The starting design is a 67-residue minibinder that lays three strands and a loop against a sheet of bacterial S-adenosylmethionine synthase. Every structure and effect described here is a prediction, with no binding measurements behind it.

Target sequence: MSTVLTSTDAPATVTYTFTSESVSEGHPDKVCDYIADSILDAHLQQDLASRVACEVLVKEDHVVLAGEITSNAKVDFEAVVRQAIREIGYTDADQPFHADTVKIVSLLSAQAAEIAQGVDEDTSESGEQGAGDQGIMFGYATNETPELMPLPILLSHRLSRILAQHRKAGTVSWLRPDSKTQVSVVYEGNTPVAVTDVLISTQHSADVSREEIRHFVVTTVIPEALGSWYHDDVRVMVNPTGSFVQGGPSADAGVTGRKIIVDTYGGMGRHGGGAFSGKDPSKVDRSGAYFCRFVAREIVKAGLAQRAEVQVAYAIGVAQPVSVKVDTFGTGDARAAAEYVRENFDFRPAAIIERLELLQPIYRQTTNYGHFGKSELPWER

Starting binder: DDFGGDIQYMGLIKREDGYDFLAVLINKKDPDKINLVHIKLKDGKEIEKKTEIYPKSEKDEVISRYQ

Predicted complex (target, then binder):
């Protein structure tokens, strides 16, 4: 497609800044995602064939569960929700959104598996599991980090996770669960060169000063999170609008599926629009995206590209994908990479589930601080 | 039942003595329609539920009423 045939001078390497954000497990949208995946795992622990499409809204002192479940599991939704909130850390006595006192409204439609069987997989033309809906999904990998992840999102998550680790350890008494982080990275072409900016907005108790918060973040959290990327010239902003005492669902509503860029590549890789949390692996929005990530990683590991993005498309009820596309961003032969993918990977929903061993109660492990780049997860091995 | 379709919007609106929960879903039986599910909550319990059906073409307008 390029009209450029030859040049005696290579184009100059493009220098640009790329920024990604992360949010903590205490962010209202991530509270919803974690509750949804806790409901999913509670069902999978009892019935690996569970079909779950769970959506959650949180606001003030309410949790609303909505969606559809087909399963033989017997799950105490209220107990699961309260435990999820407790694990996140909304347990201070004065919190309006609190594990022990939230009002939980279940609008889930639940039914036994034998009723649903007459409608689902047995009606497929091929007799095999088809895609549950149309859609497109993407997966991305880059050799710029050992995790095969883009540096801006990886460091944003590290900041958020380390901040939460200190909160839970009690390193200081004034950290609260809600936070956001943002990292800006200068690139030369496909190579990250330096972190230039870090922004941290962290919820805190009323009795701590801005100076104390900044001191802790700058001297403890940022150096630990950035590691070898840390240097004294990084521009740091901590709580730039001042106070962040009111946070979490008490300050802003949360809904599942509202952090899909944070959950994936921080904007460096594309997203098909389908959220992950609260969906069992029969939903290709989740399993298809996970497999695209796995395949993109395999392309990079095989040395076929420095950066790879895989797109899969499905039609409802059809097991074979409509299309599979590979983009190497000019860092490899895209045709050779596409051939490698075609020869080595089976994108049918049932094949994905088997290859990645997705029928396990592992989904709470995925929910916070990125679904990708965690070496313990099947699509990351 | 009312939540078997694809959820397009959920919201919770504070009232004097409770909350209104609102959801907009693609109608499961007719994908050219949407359902607006409106539930009144008091002390975390459903006390009234009403479902209205609109053409799918009106989805964004219906959602905008509550954003």
């Amino acid at each position: 497609m390029s009209t450029v045939l030859t040049s005696t001078d290579a184009p100059a390497t493009v220098t640009y800044t790329f920024t990604s954000e992360s949010v903590s497990e205490g962010h209202p949208d991530k509270v919803c995602d974690y509750i949804a995946d806790s409901i999913l795992d509670a069902h999978l622990q009892q019935d690996l064939a569970s079909r779950v499409a769970c959506e959650v809204l949180v606001k003030e002192d309410h949790v609303v569960l909505a969606g559809e479940i087909t399963s033989n599991a017997k799950v105490d939704f209220e107990a699961v929700v309260r435990q999820a909130i407790r694990e996140i850390g909304y347990t201070d006595a004065d919190q309006p959104f609190h594990a022990d006192t939230v009002k939980i409204v279940s609008l889930l439609s639940a039914q036994a598996a034998e009723i649903a069987q007459g409608v689902d997989e047995d009606t497929s033309e091929s007799g095999e599991q088809g895609a549950g809906d149309q859609g497109i999904m993407f997966g991305y990998a880059t050799n710029e980090t050992p995790e095969l992840m883009p540096l801006p999102i990886l460091l944003s998550h590290r900041l958020s996770r380390i901040l939460a680790q200190h909160r839970k350890a009690g390193t200081v008494s004034w950290l609260r669960p809600d936070s956001k982080t943002q990292v800006s990275v200068v690139y030369e072409g496909n190579t990250p060169v330096a972190v230039t900016d870090v922004l941290i907005s962290t919820q805190h108790s009323a009795d701590v000063s801005r100076e104390e918060i900044r001191h802790f973040v700058v001297t403890t959290v940022i150096p630990e999170a950035l590691g070898s990327w840390y240097h004294d010239d990084v521009r740091v902003m901590v709580n730039p609008t001042g106070s962040f005492v009111q946070g979490g669902p008490s300050a802003d509503a949360g809904v599942t599926g509202r952090k899909i860029i944070v959950d994936t590549y921080g904007g460096m890789g594309r997203h098909g629009g389908g959220a992950f949390s609260g969906k069992d692996p029969s939903k290709v929005d989740r399993s298809g995206a996970y497999f695209c990530r796995f395949v993109a990683r395999e392309i990079v590991k095989a040395g076929l590209a420095q950066r790879a993005e895989v797109q899969v498309a499905y039609a409802i009820g059809v097991a074979q994908p409509v299309s599979v596309k590979v983009d190497t961003f000019g860092t490899g032969d895209a045709r050779a990479a596409a051939e490698y993918v075609r020869e080595n990977f089976d994108f049918r929903p049932a094949a994905i589930i088997e290859r990645l061993e997705l029928l396990q109660p592992i989904y709470r492990q995925t929910t916070n601080y990125g679904h990708f780049g965690k070496s313990e997860l099947p699509w990351e091995r | 039942d009312d939540f078997g379709g694809d959820i397009q919007y959920m919201g919770l609106i504070k009232r004097e003595d409770g909350y209104d929960f609102l959801a907009v879903l693609i109608n499961k039986k007719d994908p050219d329609k949407i359902n607006l599910v409106h539930i009144k909550l008091k002390d975390g319990k459903e006390i009234e539920k009403k479902t209205e059906i609109y053409p799918k073409s009106e989805k964004d307008e219906v959602i905008s009423r509550y954003q």

The interface is mostly nonpolar. From the binder's opening loop, F3 rests on target A66, G67 and L107, and I7 on E55 and A66. Along the first strand, binder M10 covers target E55, V56 and L57, while L12 meets L57, K59 and H62 and makes a backbone hydrogen bond to K59. Binder F21, I39 and L41 share the target's hydrophobic patch of V64, V105 and L107.

Binder Y19 leans on target E60 and H62, hydrogen bonding to E60. Binder K14 and K28 form salt bridges with target E60 and E68, respectively.

## Design 1

What does G4S/I39V do? Predicted affinity rises, making this the running best. Serine's hydroxyl forms a hydrogen bond to target E68, which glycine only brushes, and the smaller valine keeps isoleucine's contact with target L107. Either mutation could supply the gain.

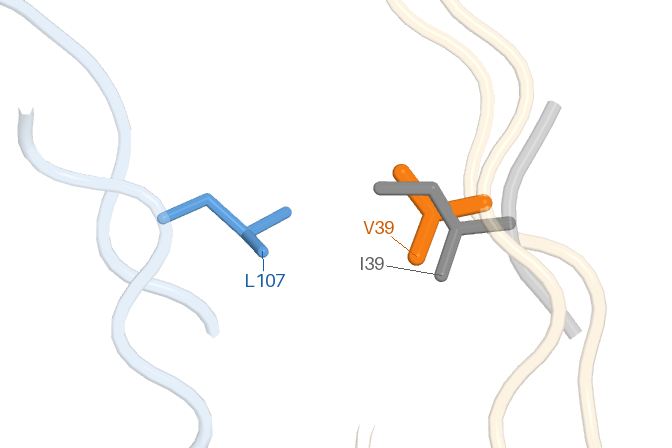
I39V beside target L107, with the old side chain gray, the new one orange and the target residue blue. These views use one predicted model apiece and draw its polar contacts as dashes; some don't hold up in repeat predictions, and the text doesn't count them.

## Design 2

How does F3D/F21Y fare? It is predicted to impair binding severely and is dropped. The binder adopts a different pose, where D3 merely grazes target E55 in place of phenylalanine's packing on A66, G67 and L107. Binder Y21 leaves target V64 and L107 without finding a lasting partner. A charge and a hydroxyl probably suit these nonpolar surfaces poorly.

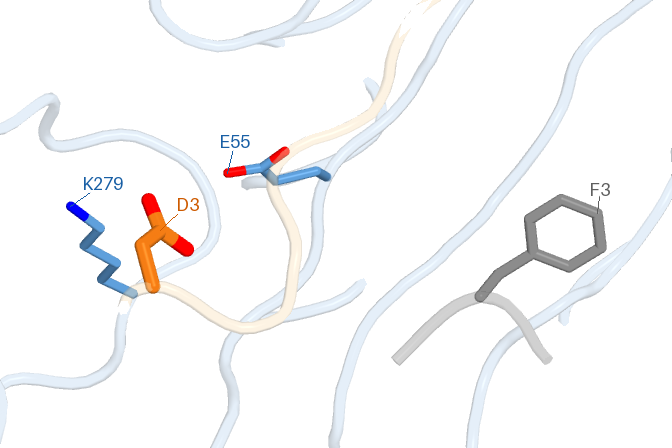
F3D near target E55 and K279, with the old binder overlaid on the new pose.

## Design 3

What about F3Y/S4L? Predicted affinity falls, so design 1 stays the running best. Tyrosine retains target L107 but gives up A66 and G67, and leucine cannot make serine's hydrogen bond to target E68. Binder V39 also slips off L107, though K14 regains its salt bridge to target E60. Keeping an aromatic ring at position 3 apparently does not guarantee the same fit.

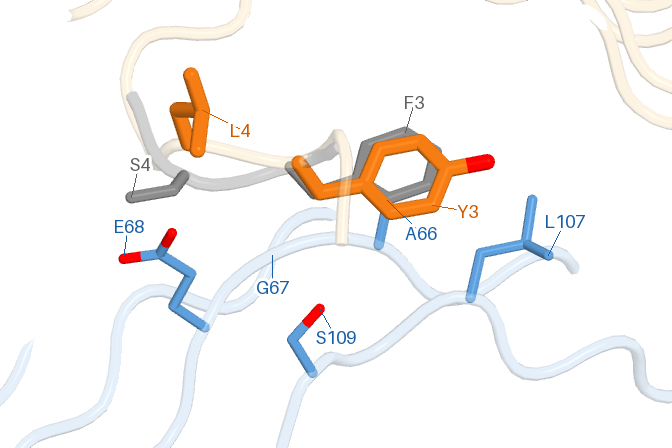
F3Y/S4L with target A66, G67, E68, L107 and S109.

## Design 4

Where does G11E/E46I lead? The pair is predicted to improve binding, and both mutations carry forward. On the binder's fourth strand, a glutamate that skims target L107 becomes an isoleucine seated against V105, plausibly extending the hydrophobic interface. Position 11 hardly reaches target L57 before or after, and binder M10 loses target V56. The new packing is the likelier explanation, though it is not tested alone.

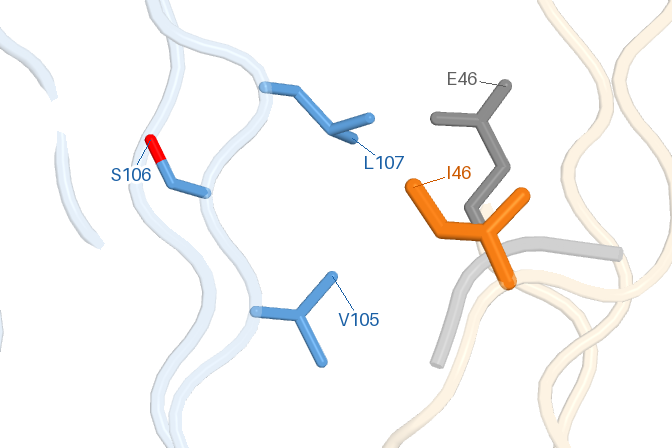
E46I with target V105, S106 and L107.

## Design 5

What follows from F3I/L41Y? Predicted affinity falls sharply, and neither mutation is kept. Isoleucine still contacts target A66 and L107, with a backbone hydrogen bond replacing the packing on G67. Tyrosine, like leucine, meets target V105.

The neighbors shift, however. Binder I7 loses target A66, I46 loses V105, and Y19 loses its hydrogen bond to E60. The altered shapes seem to disturb more than is recovered by new packing of binder S4 on target E68 and L12 on V64.

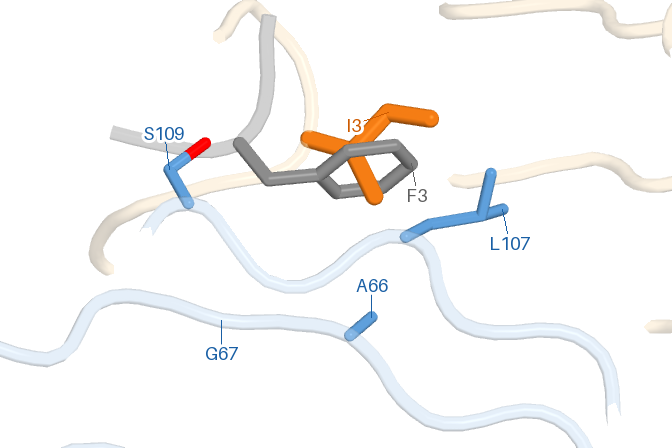
F3I with target A66, G67, L107 and S109.

## Design 6

Does Q8L/L25N make a difference? Yes, predicted affinity rises, and this becomes the running best. These positions, on the binder's first and second strands, make no persistent contact with the target in either form, so the contacts do not explain the gain.

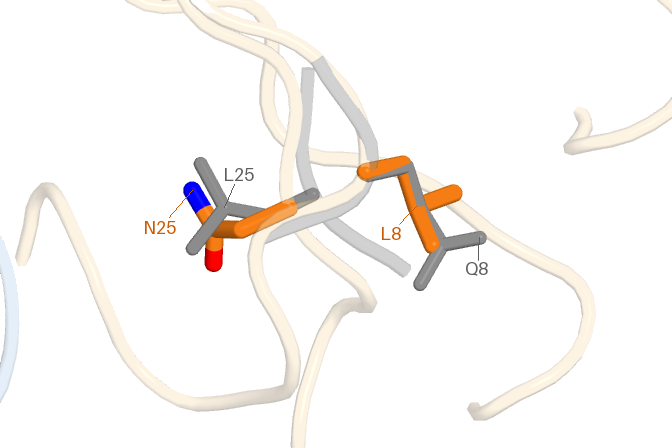
Q8L/L25N, with no target residue near enough to draw.

## Design 7

How does the binder respond to M10L/L41W? A large fall in predicted affinity rules the pair out. In the running best, M10 lies across target E55 and L57 and L41 against V105, but the variant cannot be placed reliably. Branched leucine may fit less well than flexible methionine, or tryptophan may be too bulky.

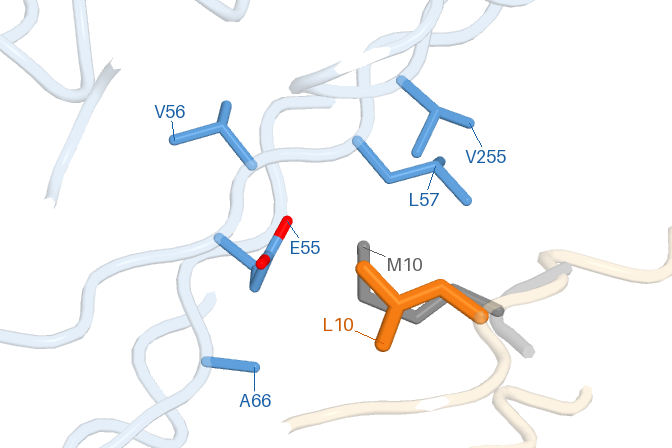
M10L with target E55, V56, L57, A66 and V255.

## Design 8

What happens with L12E/G44Q? It is predicted to impair binding greatly and is set aside. No dependable pose emerges. Glutamate puts a charge where leucine nestles among target L57, K59 and H62, probably sacrificing nonpolar packing. Glutamine adds bulk to a loop where glycine just skirts target H62, K103, I104 and V105, so crowding could also contribute.

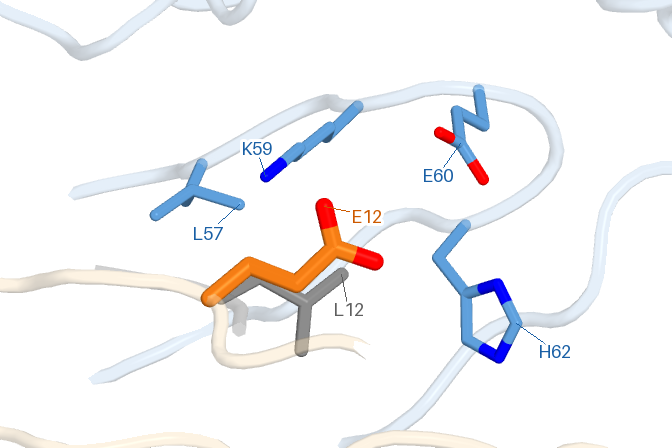
L12E overlaid on the earlier pose, with target L57, K59, E60 and H62.

## Design 9

And D43Y/I46L? Predicted affinity falls steeply, leaving design 6 in place. Loop position 43 only brushes target K103 either way. Leucine at 46 loses isoleucine's hold on target V105 and barely reaches L107, while binder Y19 stops packing against target E60. Shape may matter as well as hydrophobicity at 46, although the new tyrosine could share the blame.

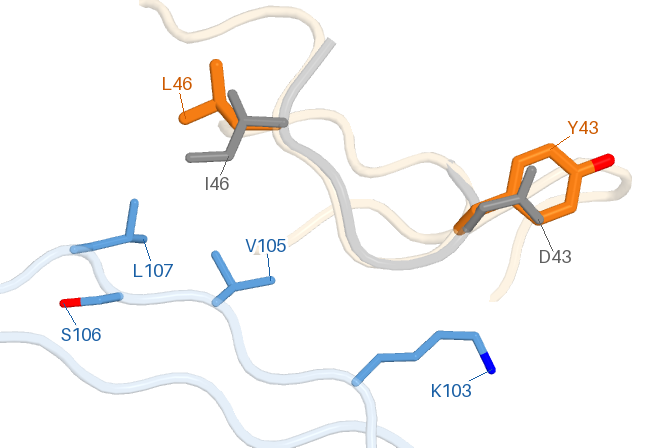
D43Y/I46L with target K103, V105, S106 and L107.

## Design 10

What is the effect of I7A/L41K? Binding is predicted to suffer badly, and the pair is discarded. The pose changes: alanine sits on target R161 instead of isoleucine's E55 and A66, and lysine has no stable partner to replace V105. Shrinking one hydrophobic contact while charging another probably removes too much of what locates the binder.

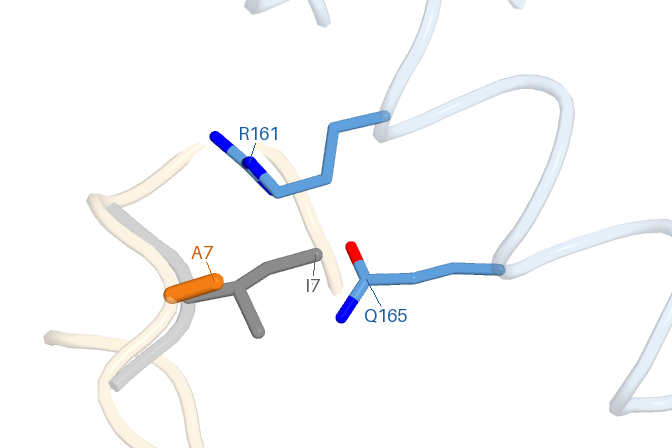
I7A near target R161 and Q165, with the old binder overlaid on the new pose.

## Design 11

Does S4G/I47V shift the balance? Predicted affinity is about the same, and the running best stands. By now S4 only grazes target E68, as does the glycine replacing it, and fourth-strand position 47 has no regular target contact with either residue. The hydrogen bond seen in design 1 therefore looks dispensable.

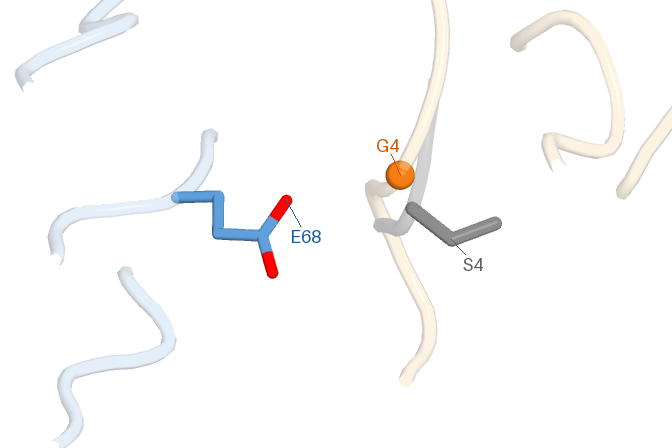
S4G beside target E68.

## Design 12

How does I7R/K28Y compare? It leaves predicted binding essentially unchanged and is not adopted. Arginine gives up target A66 but still packs against E55, adding a salt bridge to it and a hydrogen bond to the backbone of target T256. Tyrosine loses lysine's faint contact with target E68, and binder D1 comes near that same negative charge. These gains and costs may cancel.

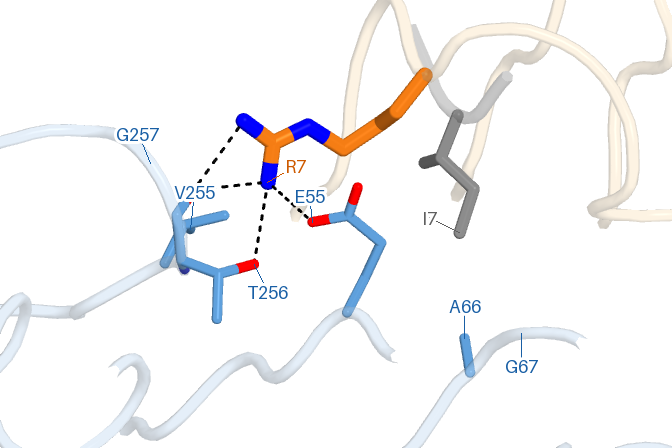
I7R with target E55, A66 and T256 among its neighbors.

## Design 13

What comes of I7Y/I46E? Predicted affinity falls a long way, so neither mutation stays. Tyrosine keeps target E55 and A66, but nearby binder F3 loses A66, G67 and L107. Binder D6 gains a salt bridge to target K279 while approaching the like charges of E55 and D285. Restoring glutamate at 46 gives up target V105. Lost hydrophobic packing at both sites is a plausible cause.

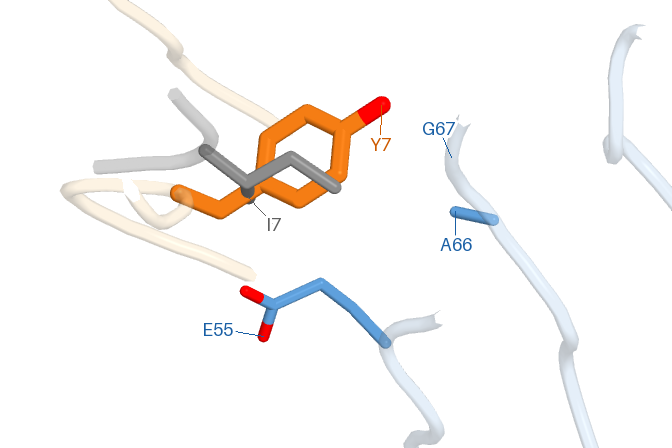
I7Y with target E55, A66 and G67.

## Design 14

Where does M10H/E11A leave the binder? The pair is predicted to impair binding heavily and is rejected. The variant has no trustworthy pose. Since binder E11 scarcely touches target L57, suspicion falls on histidine, a rigid, polar substitute for the methionine spanning target E55 and L57, though the two mutations are not separated.

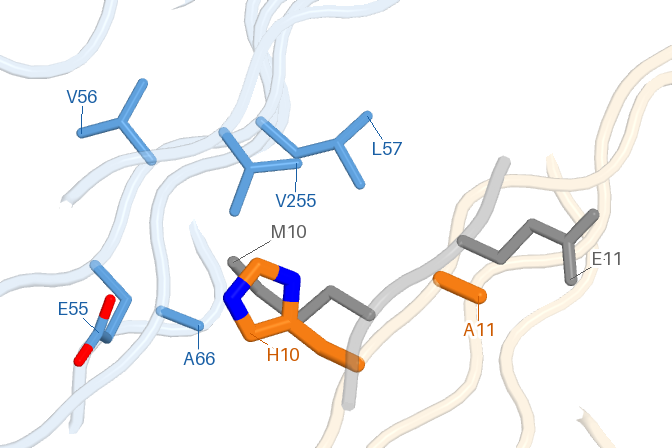
M10H/E11A with target E55, V56, L57, A66 and V255.

## The overall best

Design 6 comes out on top, carrying G4S/Q8L/G11E/L25N/I39V/E46I. Its predicted affinity is far above the start's, and its interface is modeled with confidence, despite binder D6 lying near the like charge of target D133.

Final binder: DDFSGDILYMELIKREDGYDFLAVNINKKDPDKINLVHVKLKDGKIIEKKTEIYPKSEKDEVISRYQ

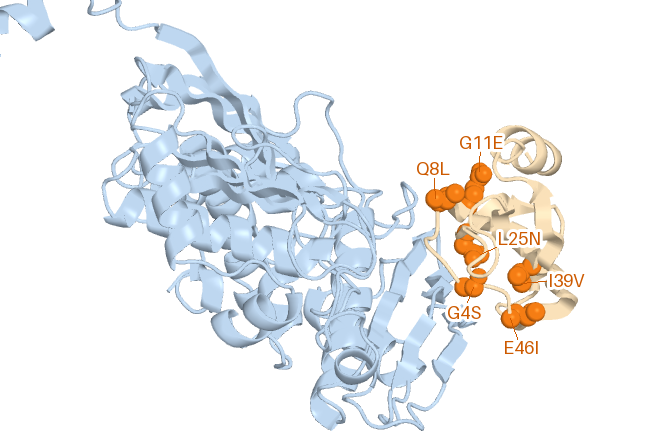
The final complex, with the target pale blue, the binder pale orange and side chains that differ from the start as orange spheres.

## What this target wants

The predictions favor closely fitted hydrophobic side chains across the target's sheet. That means phenylalanine at binder position 3 over target A66, G67 and L107, with flexible M10 and aliphatic L12 around target L57. Binder F21 and V39 cover target L107, and the aliphatic L41 and I46 meet V105. Hydrogen bonds from binder Y19 to target E60 and from the L12 backbone to K59 complete the interface. Position 7 appears to accept isoleucine or an arginine that pairs with target E55.

Because the mutations come in pairs, the cautions are inferences. The predictions disfavor charge at binder positions 3, 12, 41 and 46, large rings at 41, and alanine or tyrosine at 7. Even mild-looking swaps such as F3Y, M10L and I46L appear in designs with lower predicted affinity, suggesting that this surface rewards shape as well as nonpolar character.